Mutating a nanobody against a DUF465 domain-containing protein

Target, a DUF465 domain-containing protein from Acidithiobacillaceae: MNDTDRQARIHHLQNRRHALLQRREQRGAPVASIDMELNVVRSELQALYEVGRLQAPHRATQHGFPLQSRG

Starting nanobody: EVQLVESGGGLVKPGGSLRLSCAASGFTISNYIMAWFRQAPGKEREFVSAIGILGVTVYARSVKGRFTISRDNAKNSLYLQMNSLRAEDTAVYYCAAFDTGYYSGSYDPFQYWGQGTLVTVSS

This is the structural model for those sequences.
Amino acid sequence: MNDTDRQARIHHLQNRRHALLQRREQRGAPVASIDMELNVVRSELQALYEVGRLQAPHRATQHGFPLQSRG
Amino acid sequence: EVQLVESGGGLVKPGGSLRLSCAASGFTISNYIMAWFRQAPGKEREFVSAIGILGVTVYARSVKGRFTISRDNAKNSLYLQMNSLRAEDTAVYYCAAFDTGYYSGSYDPFQYWGQGTLVTVSS
């Protein structure tokens, strides 16, 4: 999964989580089903955040700092 | 045509095991949240288990530790291993696919449902 796809999935899941939370507050909402979907969405968001944390910051810092300064 | 076809149901004694299968056609399950639901006679359909696109699994409290959801993306199939079965697990089990709207861009994504497979747990 490339970073563009990862960010798009994060954005979508964040929007889905917001929509599920709003539906949960409605009278007569199917709370058990909504809580299950929220559990899946939250768990997938956590997995996507972990992938980004492991892949991005150390490589960019390593390559960009000393080589670019020497011009 | 989109289709989900469940199989593997049957009659089993309490404490026994069954493995349900769900073959999908007309779409790629790897892009969907896949789930099992069940409906016992006289009851509302209830959630059993789901597996997310990244492989995260969720279980209803009543089945956690006894049931295991899995999928095989190469075979486009979803599975439910049911162990330590109890009389209260008797139900028609349904395979379902939940489009999260990621690929469709819709706030109201499609759901697909199978026709169900009957599991009877009885002495």
């Amino acid at each position: 999964m490339n970073d563009t796809d990862r960010q798009a999935r994060i954005h979508h899941l964040q929007n889905r989580r917001h929509a599920l939370l709003q539906r949960r507050e409605q009278r007569g909402a199917p709370v058990a089903s909504i809580d299950m979907e929220l559990n899946v969405v939250r768990s997938e968001l956590q997995a996507l955040y972990e992938v980004g944390r492991l892949q991005a910051p150390h490589r960019a810092t390593q390559h960009g700092f000393p080589l670019q300064s020497r011009g | 045509e989109v289709q989900l076809v469940e199989s593997g149901g049957g009659l089993v004694k309490p404490g026994g095991s069954l493995r349900l299968s769900c073959a999908a056609s007309g779409f790629t399950i790897s892009n969907y949240i896949m789930a099992w639901f069940r409906q016992a006679p006289g009851k509302e359909r209830e959630f059993v288990s789901a597996i997310g696109i990244l492989g995260v699994t969720v279980y209803a409290r009543s089945v956690k530790g006894r049931f295991t959801i899995s999928r095989d993306n190469a075979k486009n199939s979803l599975y439910l291993q049911m162990n330590s079965l109890r009389a209260e697990d008797t139900a028609v089990y349904y395979c379902a696919a939940f489009d999260t709207g990621y690929y469709s861009g819709s706030y109201d994504p499609f759901q697909y449902w199978g026709q169900g497979t009957l599991v009877t747990v009885s002495s």

The site is largely helical. At the start, binder Phe37 and Phe47 rest on target Met36, and binder Ile33 on target Val40. The binder's CDR2 loop lies along target Asn39 to Leu48, while CDR3 reaches target Arg9 and His12. Numbering is sequential along each chain and follows no antibody scheme. All structures and outcomes here are computed, with nothing measured in the laboratory.

1. Is Phe98Trp + Tyr107Asp deleterious to binding? Prediction: No, it is advantageous, and both mutations are kept. Phe98 only grazes target Glu37, whereas the larger Trp98 settles against target Leu13, Arg16 and Val41. Binder residue 107 gains a backbone hydrogen bond to target Arg16. The pose shifts, moving binder Leu54 from target Glu44 to Ala47. Fuller hydrophobic packing may explain the gain, though neither mutation is tested alone.

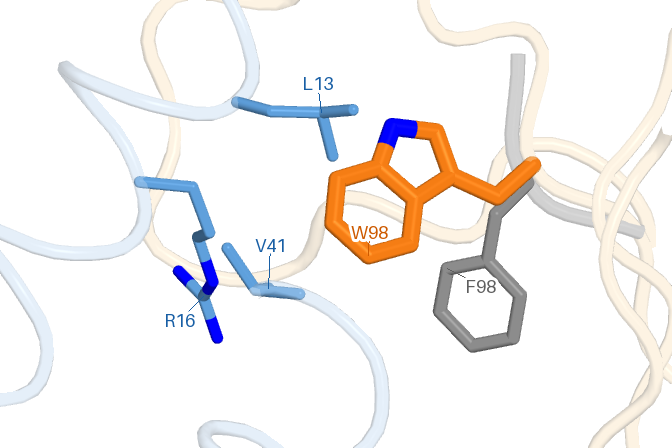
Phe98Trp with target Leu13, Arg16 and Val41, the old binder laid onto the new pose (old side chain gray, new orange, target blue). The close-ups each come from a single predicted structure, whose polar contacts are dashed; a bond that most other predictions lack is treated as absent in the text.

2. Is the effect of Asp108Ser on affinity enhancing, neutral or detrimental? Prediction: Enhancing, so Ser108 stays. Both side chains merely brush target Arg16, but the neighboring binder Asp107 gains a salt bridge to target Arg23. A small, uncharged residue may let this stretch of loop sit more favorably.

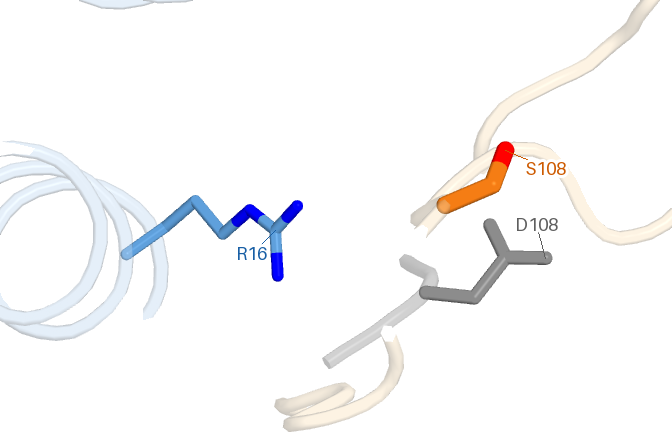
Asp108Ser beside target Arg16.

3. Is there any binding benefit from Ala50Val + Gly52Asn + Tyr102Asn? Prediction: None; it is a large liability. Val50 meets target Val40 as alanine does, Asn52 only skims target Ser43, Glu44 and Ala47, and Asn102 loses tyrosine's faint contact with target His12. Binder Leu54 also leaves target Leu48, and binder Gly101 loses its backbone hydrogen bond to target His12. Both loops appear disturbed.

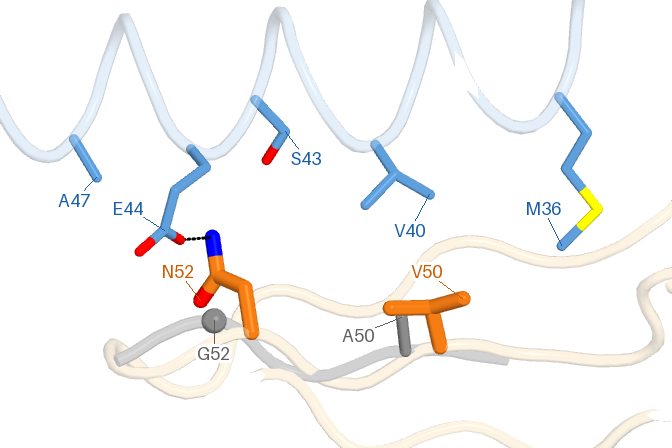
Gly52Asn and Ala50Val with target Met36, Val40, Ser43, Glu44 and Ala47.

4. Does Val58Ile + Tyr102Leu + Ser108Met compromise binding relative to the best design so far? Prediction: Yes, severely. Beforehand, Val58 sits against target Asn39 and Val40, while the other two positions make only marginal contact. The variant cannot be placed reliably on the target, so its contacts offer no explanation.

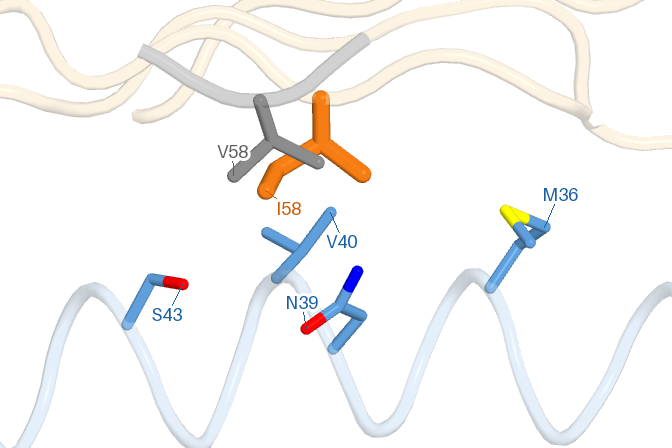
Val58Ile with target Met36, Asn39, Val40 and Ser43.

5. Is it fair to say that Gly105Thr + Ser108Arg outperforms the best design so far? Prediction: No, it underperforms. Both positions lose their light touch on target Arg16. Backbone hydrogen bonds from binder Gly101 to target His12 and from binder Ser106 to target Arg16 also disappear, suggesting that the bulkier side chains unsettle CDR3.

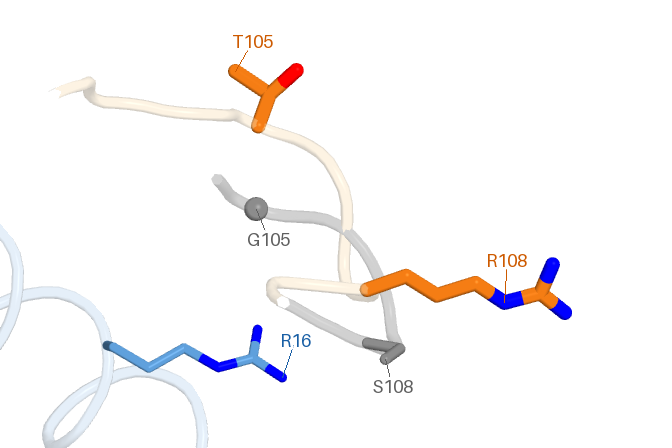
Gly105Thr and Ser108Arg with target Arg16.

6. Is Ile33Thr + Ile53Arg + Asp99Tyr deleterious to binding? Prediction: Yes, strongly, and no dependable pose emerges. Originally, Ile33 contacts target Val40 and Glu44, Ile53 lies against target Met1 and Arg9, and Asp99 forms a salt bridge with that arginine. Removing the acid while adding a positive charge nearby is plausibly unfavorable.

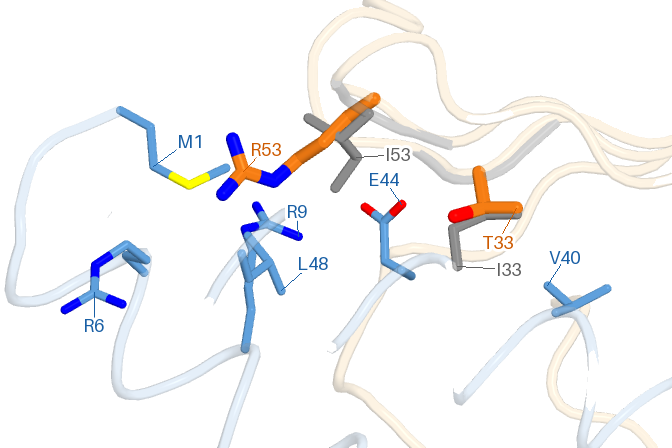
Ile53Arg and Ile33Thr laid onto the earlier pose, with target Met1, Arg6, Arg9, Val40, Glu44 and Leu48.

7. Is Thr100Gly + Gly105Asp enhancing, neutral or detrimental for affinity? Prediction: Highly detrimental. Thr100 hydrogen-bonds to target Arg9 and nestles against it and target Leu13, while Gly105 hardly reaches target Arg16. The variant's placement is uncertain, but glycine has no side chain to replace threonine's packing and may also loosen the loop.

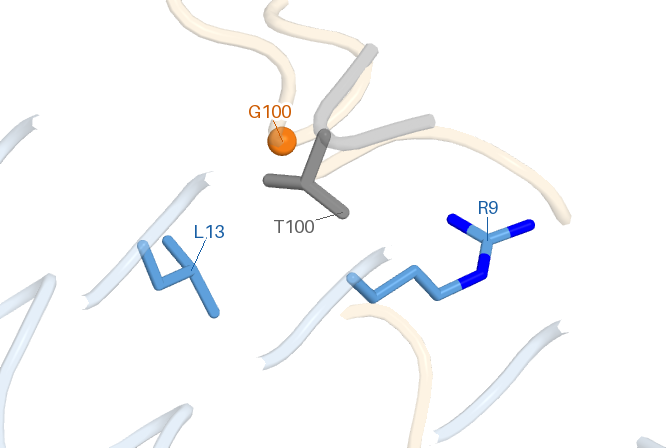
Thr100Gly with target Arg9 and Leu13.

8. Does Gly52Asn + Ser108Lys + Pro109Tyr bring any binding benefit? Prediction: None; it is a major liability. Pro109 fits against target Arg16 and Glu37, whereas Gly52 and Ser108 scarcely meet the target. All three replacements are larger, so crowding is possible, but there is no trustworthy pose to confirm it.

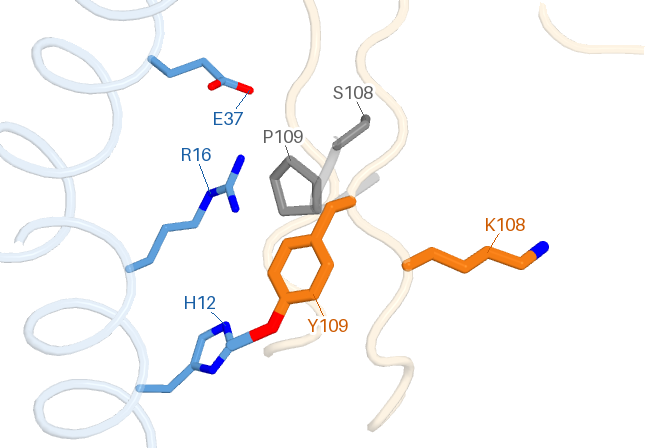
Pro109Tyr and Ser108Lys with target His12, Arg16 and Glu37.

9. Does Thr100Val + Gly101Tyr + Pro109Ser compromise binding? Prediction: No, it is an improvement, and all three carry forward. Val100 gives up a hydrogen bond but still packs against target Arg9 and Leu13. Tyr101 trades glycine's backbone bond to target His12 for a hydrogen bond to target Asp5 and packing along target Ala8, Arg9 and His12. Ser109 replaces proline's packing with hydrogen bonds to target Arg16 and Glu37. Together these seem to outweigh the loss of binder Asp99's salt bridge and some contacts of binder Tyr103.

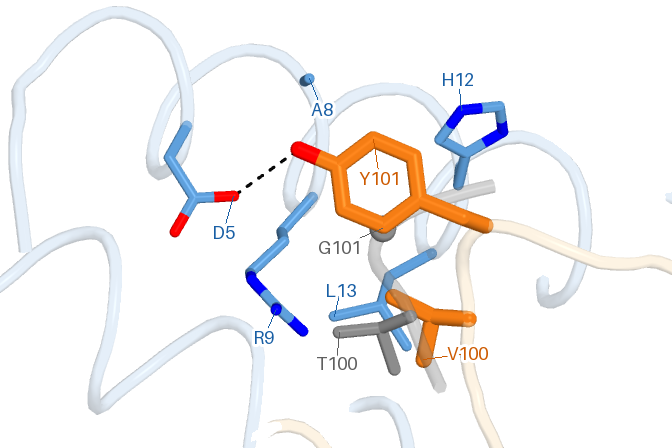
Gly101Tyr and Thr100Val with target Asp5, Ala8, Arg9, His12 and Leu13.

10. Does Gly52Asp + Leu54Val outperform the best design so far? Prediction: No, it falls far short, with no reliable pose. Leu54 covers a hydrophobic patch of target Ala47, Leu48 and Val51, which the shorter valine may struggle to span. Gly52 lies near target Glu44, where an acid could be repelled.

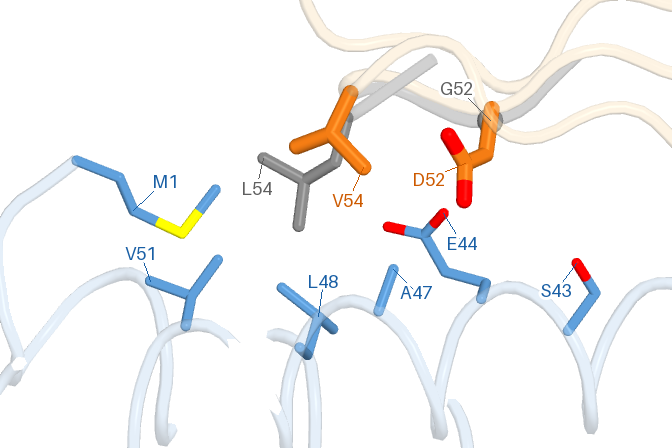
Leu54Val and Gly52Asp with target Glu44, Ala47, Leu48 and Val51.

11. Is Gly105Asp deleterious to binding? Prediction: No, it is about neutral, and it is not adopted. Neither residue holds a lasting contact with the target. This points to Thr100Gly as the likelier problem in variant 7, although the surrounding loop has since changed.

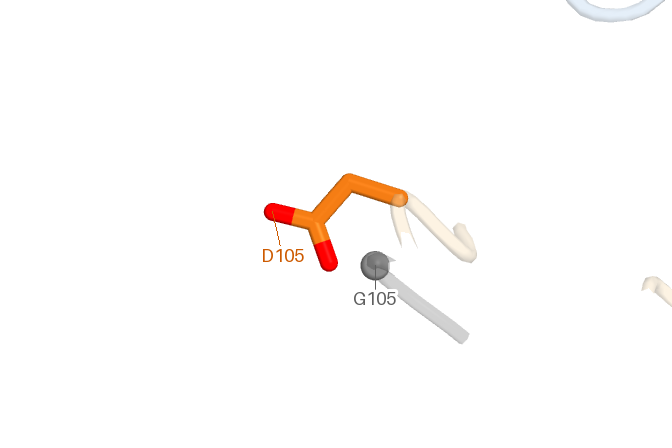
Gly105Asp, with no target residue near enough to draw.

12. How does Ile29Phe + Tyr103Asp rate for affinity: enhancing, neutral or detrimental? Prediction: Enhancing, and both are retained. Position 29 has no stable target contact before or after. Asp103 gives up tyrosine's packing against target Arg16, and binder Ile33 loses contact with target Val40. The contacts do not explain this gain.

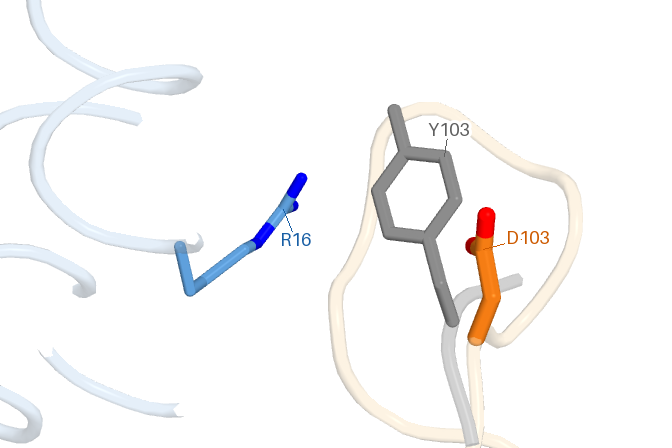
Tyr103Asp with target Arg16.

13. Is there any binding benefit from Gly52Glu + Ser106Glu? Prediction: None; it is a serious liability. Gly52 lightly touches target Glu44, as Ser106 does target Arg16, and the new contacts cannot be assigned with confidence. Every variant replacing Gly52 fares much worse, hinting at limited room there, though other mutations always accompany the change.

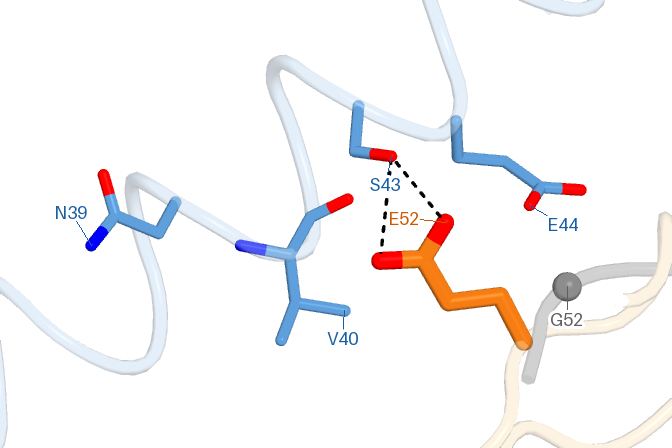
Gly52Glu with target Asn39, Val40, Ser43 and Glu44.

14. Does Tyr101Gly + Asp107Tyr + Ser108Asp compromise binding relative to the best design so far? Prediction: Yes, greatly. Gly101 loses tyrosine's hydrogen bond and packing, leaving only a glancing contact with target His12. Asp108 puts a negative charge close to target Glu37, where serine is uncharged. Tyr107 keeps the backbone bond to target Arg16 and adds hydrogen bonds to target Arg23 and Gln26, apparently too little to compensate.

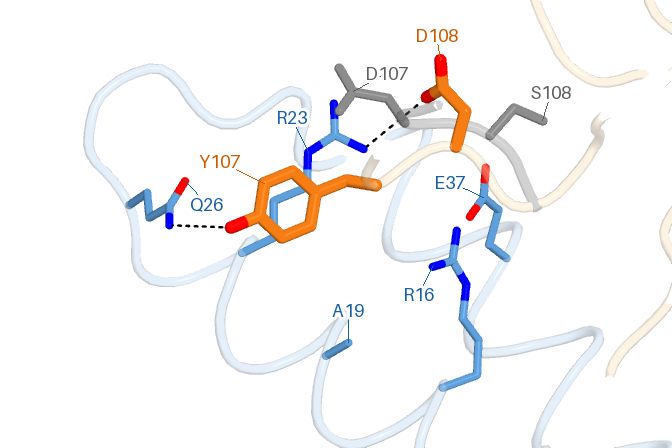
Asp107Tyr and Ser108Asp with target Arg16, Ala19, Arg23, Gln26 and Glu37.

15. Is it fair to say that Leu54Ile + Thr57Gly outperforms the best design so far? Prediction: No, it underperforms by a wide margin. Like leucine, Ile54 covers target Ala47, Leu48 and Val51. Gly57 loses a slight contact with target Ser43, and binder Asp107 loses its backbone bond to target Arg16. These modest changes do not readily explain so large a drop.

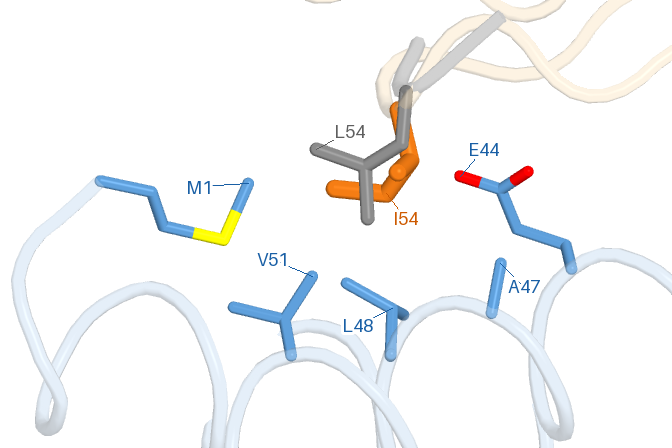
Leu54Ile with target Met1, Glu44, Ala47, Leu48 and Val51.

16. Is Ile53Arg + Tyr101Trp + Ser109Tyr deleterious to binding? Prediction: Yes, highly so, and the pose is unresolved. Arg53 brings positive charge where isoleucine meets target Met1 and Arg9. Trp101 replaces the tyrosine that bonds to target Asp5, and Tyr109 may be too bulky for serine's place by target Arg16 and Glu37. Any of these could contribute.

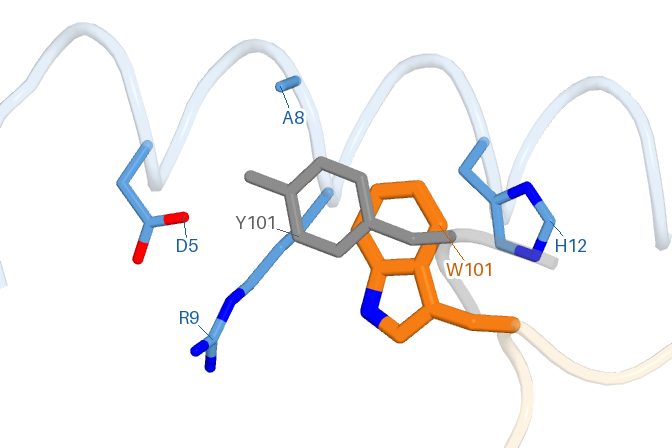
Tyr101Trp with target Asp5, Ala8, Arg9 and His12.

The best design overall is variant 12, which carries Ile29Phe + Phe98Trp + Thr100Val + Gly101Tyr + Tyr103Asp + Tyr107Asp + Asp108Ser + Pro109Ser. It is predicted to bind far better than the start, with a confidently modelled interface.

Final sequence: EVQLVESGGGLVKPGGSLRLSCAASGFTFSNYIMAWFRQAPGKEREFVSAIGILGVTVYARSVKGRFTISRDNAKNSLYLQMNSLRAEDTAVYYCAAWDVYYDSGSDSSFQYWGQGTLVTVSS

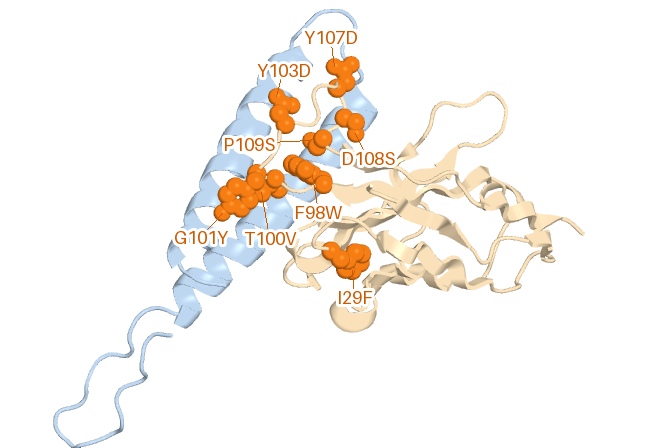
The whole final complex, with the target pale blue, the binder pale orange and side chains that differ from the start as orange spheres.

What does this target want from a binder? In CDR3, the predictions favor a large aromatic at 98 against target Leu13, Arg16 and Val41, a compact branched residue at 100, and tyrosine at 101 reaching target Asp5. Polar contacts surround this packing: binder Asp99 pairs with target Arg9 again in the final model, the backbone of binder Asp107 bonds to target Arg16, and binder Ser109 bonds to target Arg16 and Glu37. Small, uncharged serine is preferred at 108, the only gain traced to a single mutation.

Elsewhere, the favored design keeps hydrophobic side chains: binder Phe47 on target Met36 and Val40, binder Ile53 on target Met1 and Arg9, and binder Leu54 on target Ala47, Leu48 and Val51. The predictions argue against replacing binder Gly52 or Leu54, and against arginine at 53, glycine at 100, a return to glycine at 101, charge or bulk at 108, and tyrosine at 109. Most of these cautions rest on combined mutations, so each position's share remains uncertain.